The target is an SH3 domain-containing protein from Paracoccus tegillarcae.

Target sequence: MRRAHVSALLALTIATGCAAGSGAVVKGAGSDDLLKLRGGPGLDQEIIIGLPDGARLTRQNCVTNNGKVWCWVFLTEKPSVSGYVSADYLAHR

Starting minibinder sequence: MIKMFFARNDKYSYYLIFDPENKKAYFEIYENDKLVDVYEYAYSSSSLSKESIKEAFDYFLEYLFI

Predicted structure:
């Protein structure tokens, strides 16, 4: 019995790399405050977590609410942390 | 000393406190406004900076467990 067949199967099962989200970094939150990640697109929405400048996010869909743009994001290194942030604090890369 | 709101879920509120005089950050966990746990981290920078805040954030992010 040969074991030469294992490598090909594993390569096919993970290839769903839809890069719909774009990489973003929190910028401009300040040295003593955090960007608020919220459950919905608005300042009246419940705050879930504060994100520091330099936090790496994957940005998804954005919506405009009352003249402000809010984007759904998740932490690139911990995708279970997700929600809406003000786009004013997002920089590419 | 700077205290920042860090996170909240249905049961807990989490705060991050920086004490640059002692090169320490504290992760405080509250249930119904009562302190129920504290974790301490000695960060590498002697001053409060974007880098030291990010360092502490990354360390304490692993404690966000419901």

The structures and binding effects described here, however plausible, are computed predictions and have not been measured.

Might F6L, in the binder's first strand, be expected to make it bind the target more poorly? No; it is predicted to bind better, and this design becomes the reference, the best so far, on which further mutations are made. F6 rests against target I49 and forms a backbone hydrogen bond with target G50. Leucine keeps the bond but gives up the I49 contact, so the contacts alone do not explain the gain.

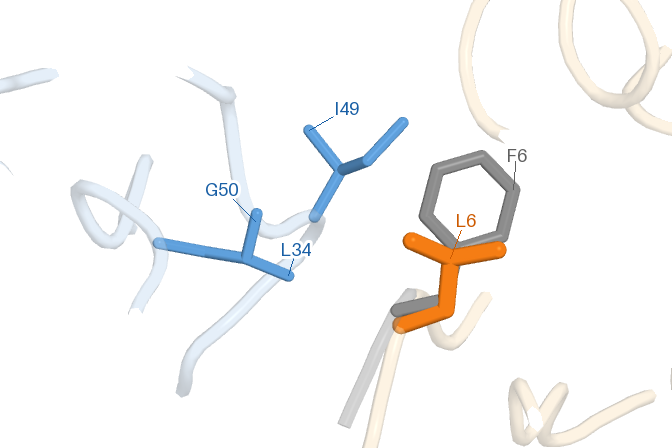
F6L beside target L34, I49 and G50, with the old side chain gray, the new one orange and the target's residues blue. In every panel, a dashed line is a polar contact in that particular model; the text follows the consensus of the predictions, so the two can differ.

Does M4N, in the same strand, tend to improve or spoil binding? It is predicted to spoil it, so M4 stays. Methionine lies against target L34, whereas the shorter, polar asparagine only grazes target D32 and L34. Binder L6 and I66 gain contact with target I49, but binder F65 loses it, binder R8 loses its backbone bond to target I48, and binder F57 leaves target L51. Reaching L34 probably calls for a longer, nonpolar side chain.

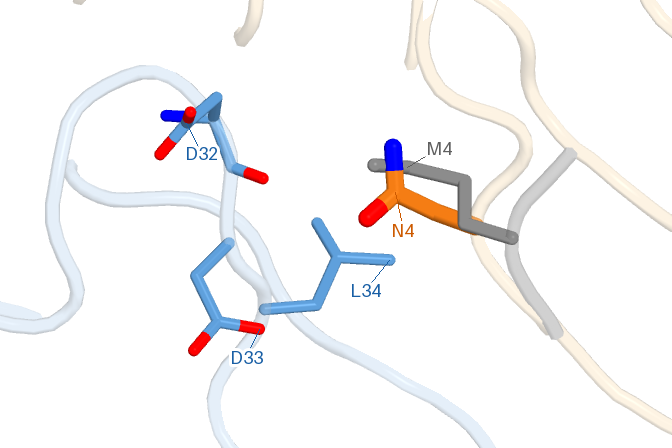
M4N with target D32, D33 and L34.

How would K50E+I53Q, in the binder's helix, change the interaction? It is expected to weaken it, and the reference stands. Binder K50 touches target S31 and forms a salt bridge with target D53, while binder I53 brushes the target's S31–L34 loop and P52. The variant cannot be placed reliably on the target. Glutamate may be repelled by D53, but its effect cannot be separated from the glutamine's.

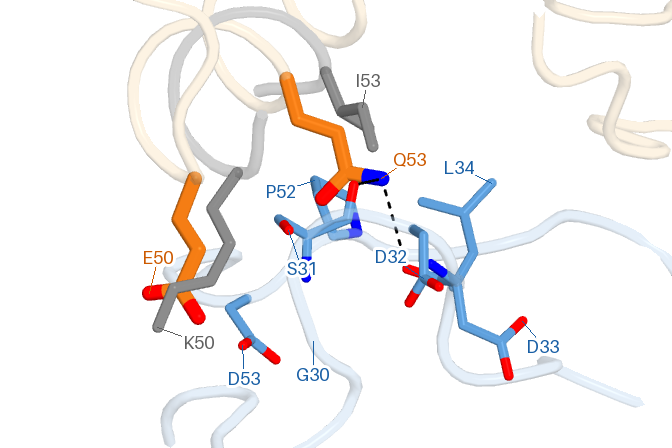
K50E+I53Q with the target's G30–L34 stretch, P52 and D53.

Could you tell me whether L6E+F57H improves affinity for the target? No, predicted affinity drops sharply, and neither mutation is kept. In the reference, binder L6 bonds to the backbone of target G50, and F57 reaches from the helix onto target I49, L51, P52 and L75. No trustworthy arrangement emerges for the variant. A new charge and a smaller, polar ring both seem ill suited to this hydrophobic surface.

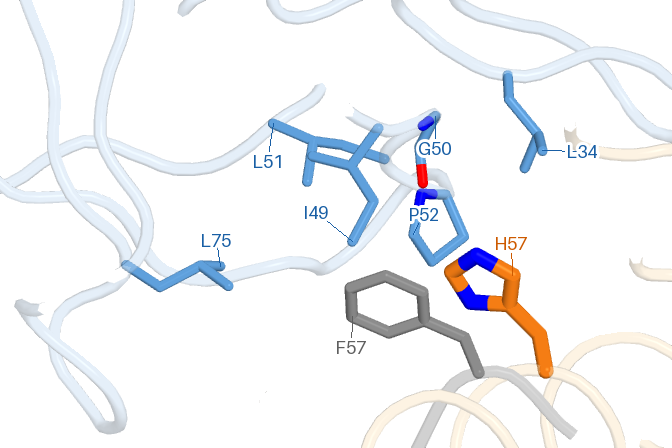
F57H, with the variant laid onto the earlier design's pose, near target I49, L51, P52 and L75.

In which direction does affinity move with the helix mutation K54Y? Downward, by prediction, so the reference is unchanged. Lysine lies along target G54 and A55, while tyrosine meets target P52 and G54. The rigid ring may fit this spot less well than a flexible chain, though the small shift in contacts does not settle the cause.

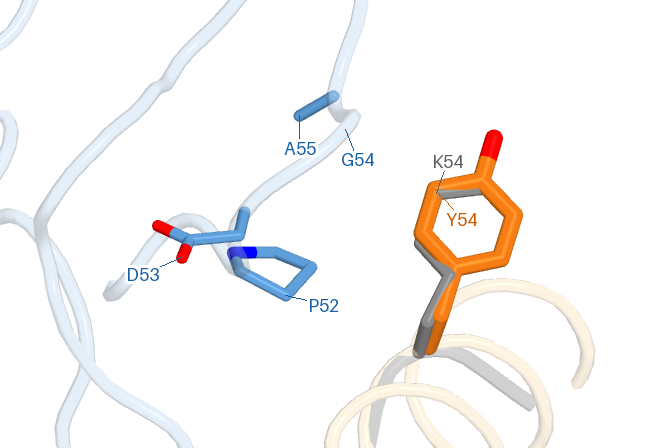
K54Y with target P52, D53, G54 and A55.

Might the L48P+K50S variant bind more poorly? No; better binding is expected, and it becomes the reference. Binder position 48, in a loop before the helix, only skims the target as either leucine or proline. Serine gives up the salt bridge to target D53 and sits lightly by target G30, S31 and D53, while binder M4 gains contact with target D33. The salt bridge is thus dispensable here. Proline may steady the approach to the helix, but neither mutation is tested alone.

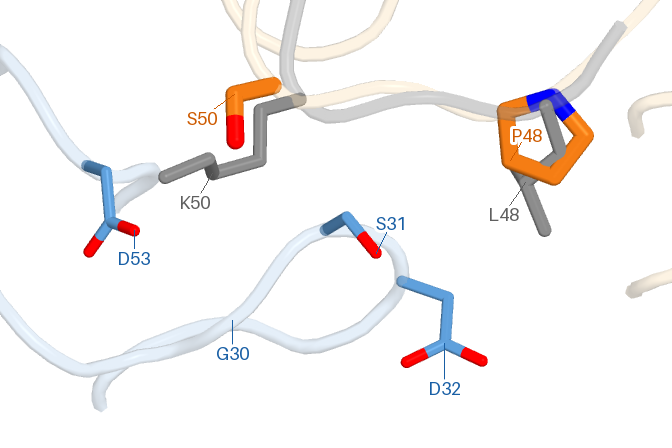
L48P+K50S with target G30, S31, D32 and D53.

Would you say R8K+I53M tends to improve or spoil binding? It improves predicted binding, and both mutations are carried forward. On the binder's first strand, K8 keeps the backbone bond to target I48 and adds a salt bridge with target E46. In the helix, isoleucine contacts target D32, and the longer methionine reaches target L34 as well, although binder M4 loses target D33. The charge pair, fuller cover of the hydrophobic L34, or both could account for the gain.

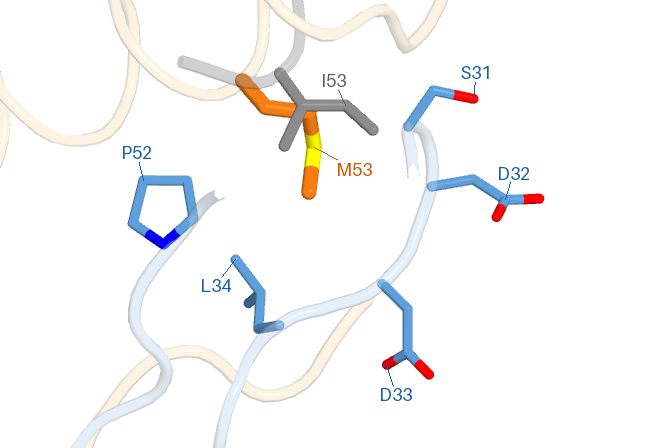
I53M with the target's S31–L34 loop and P52.

How would S50T+F60L, both in the helix, change the interaction? It is predicted to weaken it greatly, and the pair is dropped. Threonine settles against target D53, where serine has no lasting contact. Leucine, like phenylalanine before it, only brushes target I49, and binder F65 loses its backbone hydrogen bond to target K78. These modest changes do not readily explain so large a loss.

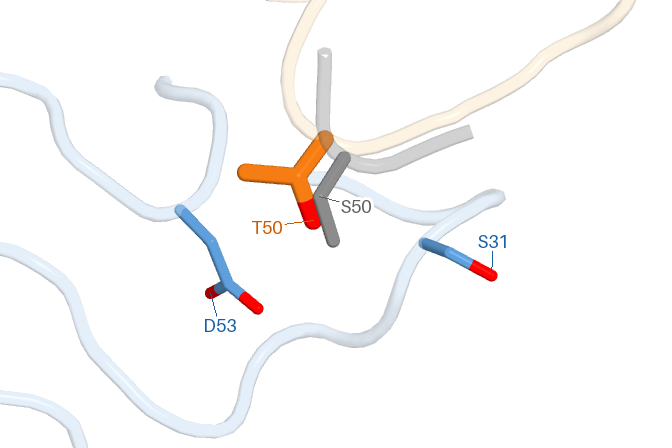
S50T with target S31 and D53.

Does S49D+L64K+F65M improve the binder's affinity? No, computed affinity falls steeply, and the reference stays. Binder F65, in the tail, lies against target I49 and V81 and bonds through its backbone to target K78; methionine keeps none of this. Binder D49 brings a negative charge near target S31, beside an acidic stretch, and binder M53 loses target D32. Helix position 64 has no stable target contact before or after. Lost tail contacts and charge repulsion are both possible causes.

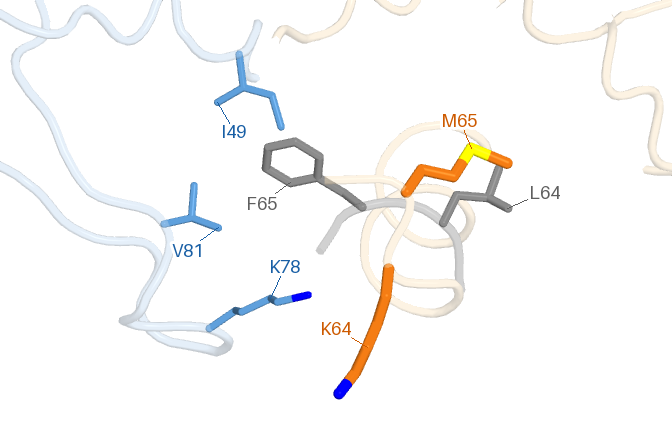
L64K+F65M with target I49, K78 and V81.

Which way does affinity move with F57L? Far downward in the prediction, so F57 is retained. Its ring covers target I49, L51 and P52, and with leucine the binder has no dependable placement. Because this mutation comes alone, it suggests that hydrophobicity is not enough: the patch seems to need the broad, flat, nonpolar face of phenylalanine.

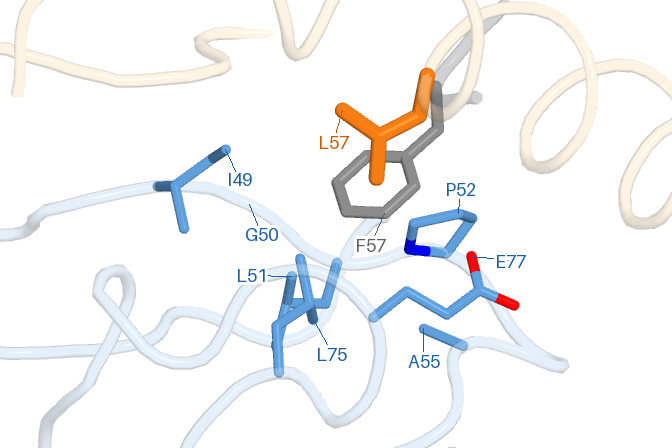
F57L with target I49, L51, P52, L75 and their neighbors.

Might F57Y+F65K be expected to bind more poorly? Yes, much poorer binding is expected, and the design is set aside. Tyrosine hydrogen-bonds to the backbone of target G50 and still meets target L51 and P52, but leaves I49. K65 loses the tail's hold on target I49, K78 and V81. Binder M4 and L6 gain contacts, yet binder F5 leaves target I47 and binder K8 loses target E46 and I48. The hydroxyl may displace the ring, though F65K could share the blame. An added hydrogen bond does not guarantee a better design.

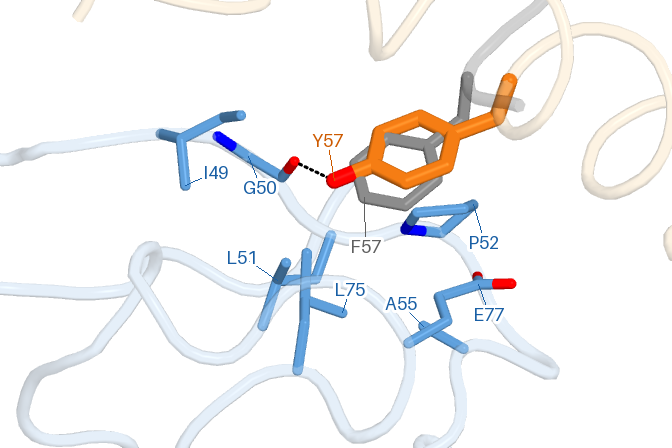
F57Y with target I49, G50, L51, P52 and their neighbors.

Please tell me whether Y12A+L61K tends to improve or spoil binding. It is predicted to spoil it badly, and neither mutation is adopted. In the helix, L61 touches target L75 and bonds through its backbone to target K78; lysine trades these for a salt bridge with target E77. Despite new contacts at binder M4 and L6, binder K8 loses its bond to target I48, and binder F65 loses target I49 and K78. Charge may be a poor substitute for nonpolar packing here. Position 12, in the binder's second strand, makes no lasting target contact either way, but removing its ring could affect the fold.

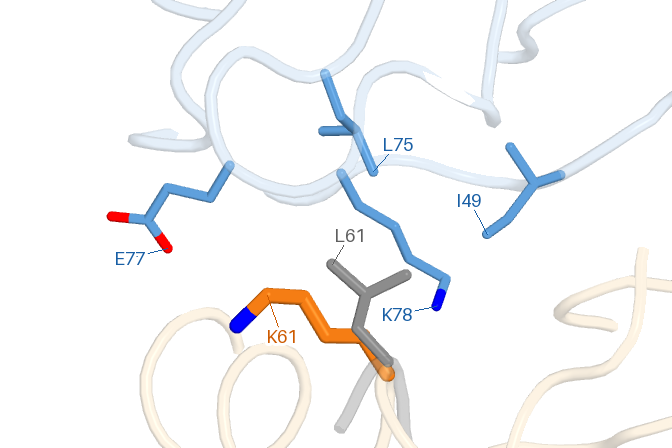
L61K with target I49, L75, E77 and K78.

How would K11W+K54I change the interaction? It would weaken the modelled interaction, so the reference holds. Binder loop position 11 engages the target in neither form, and isoleucine meets target P52, G54 and A55 just as lysine does. The differences lie in the binder's first strand: M4 and L6 gain contacts, while F5 loses target I47 and K8 loses target E46 and I48. Looser strand pairing may explain the result, though it is unclear which mutation causes it.

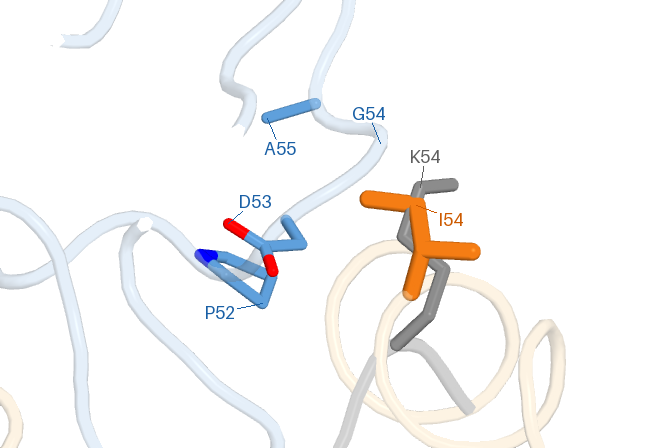
K54I with target P52, D53, G54 and A55.

Can you tell me whether P48H+K54L+L61D improves affinity? No, predicted affinity drops a long way, and the design is discarded. In the reference, binder P48 has no steady partner, K54 lies on target P52, G54 and A55, and L61 meets target L75 and K78. The variant's position is too uncertain to read new contacts. Aspartate seems a poor match for target L75 and the nearby acidic E77, but any of the three mutations could contribute.

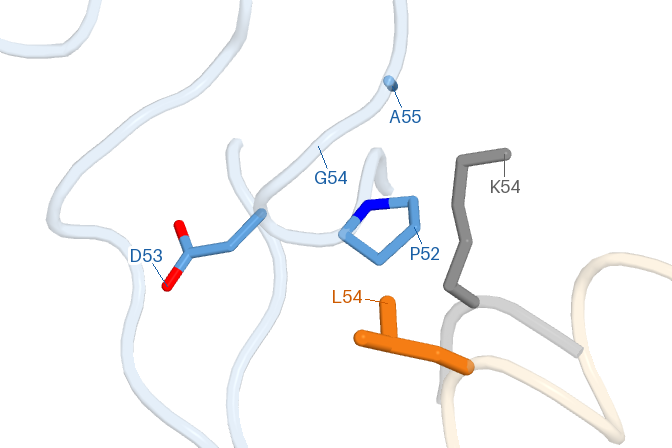
K54L, with the variant laid onto the earlier design's pose, near target P52, D53, G54 and A55.

In which direction does affinity move with N9H+I17V+K54L? Upward, as computed, giving a new reference. Binder strand positions 9 and 17 make no stable target contact before or after. Leucine keeps only target G54 among lysine's partners, binder M4 gains target D32, and binder K8 loses its salt bridge to target E46. These contacts leave the gain unexplained. K54L also appears in the previous design, which shows why a mutation cannot be judged from one combination.

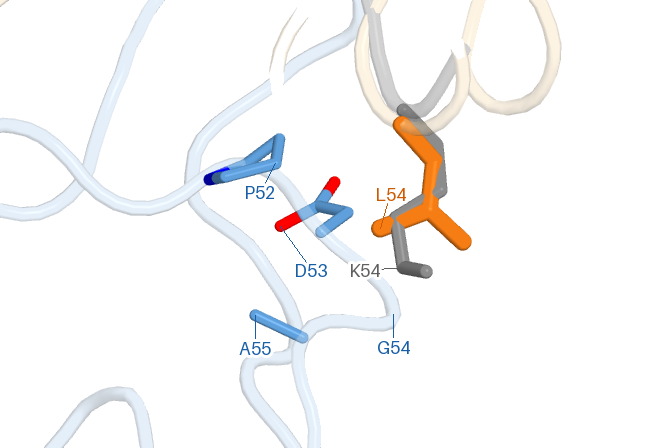
K54L with target P52, D53, G54 and A55.

Might F65G+I66L, in the binder's tail, be expected to weaken binding? No; binding is predicted to improve, and both mutations are kept. Glycine gives up the contacts with target I49, K78 and V81, while L66 makes a backbone hydrogen bond to K78, which I66 only grazes. Binder M4 gains target L34 and binder L54 gains target P52, but binder L61 loses target L75 and K78. Glycine's flexibility may let the tail settle differently, although the two mutations are not tested separately.

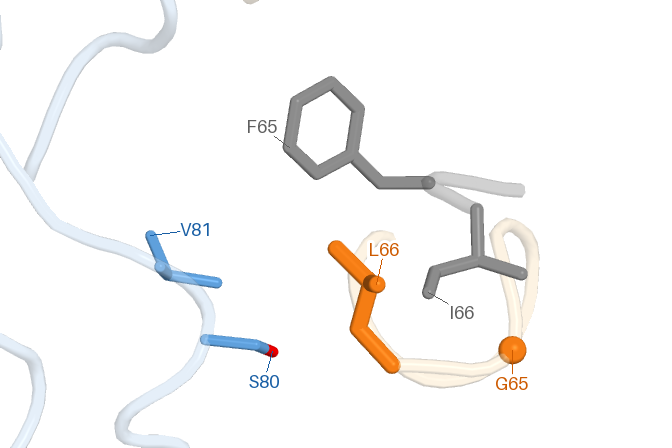
F65G+I66L, with the old binder laid onto the new pose, near target S80 and V81.

This last design is the best overall and is predicted to bind far better than the start. It carries F6L+R8K+N9H+I17V+L48P+K50S+I53M+K54L+F65G+I66L.

Final sequence: MIKMFLAKHDKYSYYLVFDPENKKAYFEIYENDKLVDVYEYAYSSSSPSSESMLEAFDYFLEYLGL

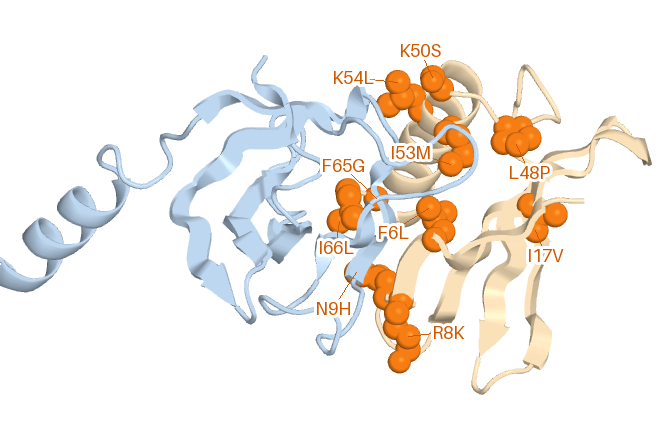
The whole final complex, with the target pale blue, the binder pale orange and the side chains that differ from the start as orange spheres.

The predictions favor a binder that pairs a strand with the target's I48–G50 stretch and lays a helix over the adjoining hydrophobic patch. In the confidently modelled final interface, binder L6 and K8 make backbone bonds to target G50 and I48, while binder F5 and A7 supply nonpolar contact with target I47 and I49. The clearest side-chain preference is phenylalanine at binder position 57, which covers target I49, L51, P52 and L75, with binder F60 alongside on I49.

At the target's S31–L34 loop, the predictions favor long, flexible, nonpolar side chains: methionine at binder position 4 and, less certainly, 53, with binder P48 against target D32. Serine at binder position 50, leucine at 54 and a G65–L66 tail that bonds to target K78 are supported only in combinations. Salt bridges to target D53 and E46 appear optional.

The predictions argue directly against asparagine at binder position 4, tyrosine at 54 and leucine at 57. On the weaker evidence of combined mutations, they also discourage polar rings at 57, acidic residues at 6, 49 or 50, either charge at 61, and changes that loosen the backbone pairing with target I48.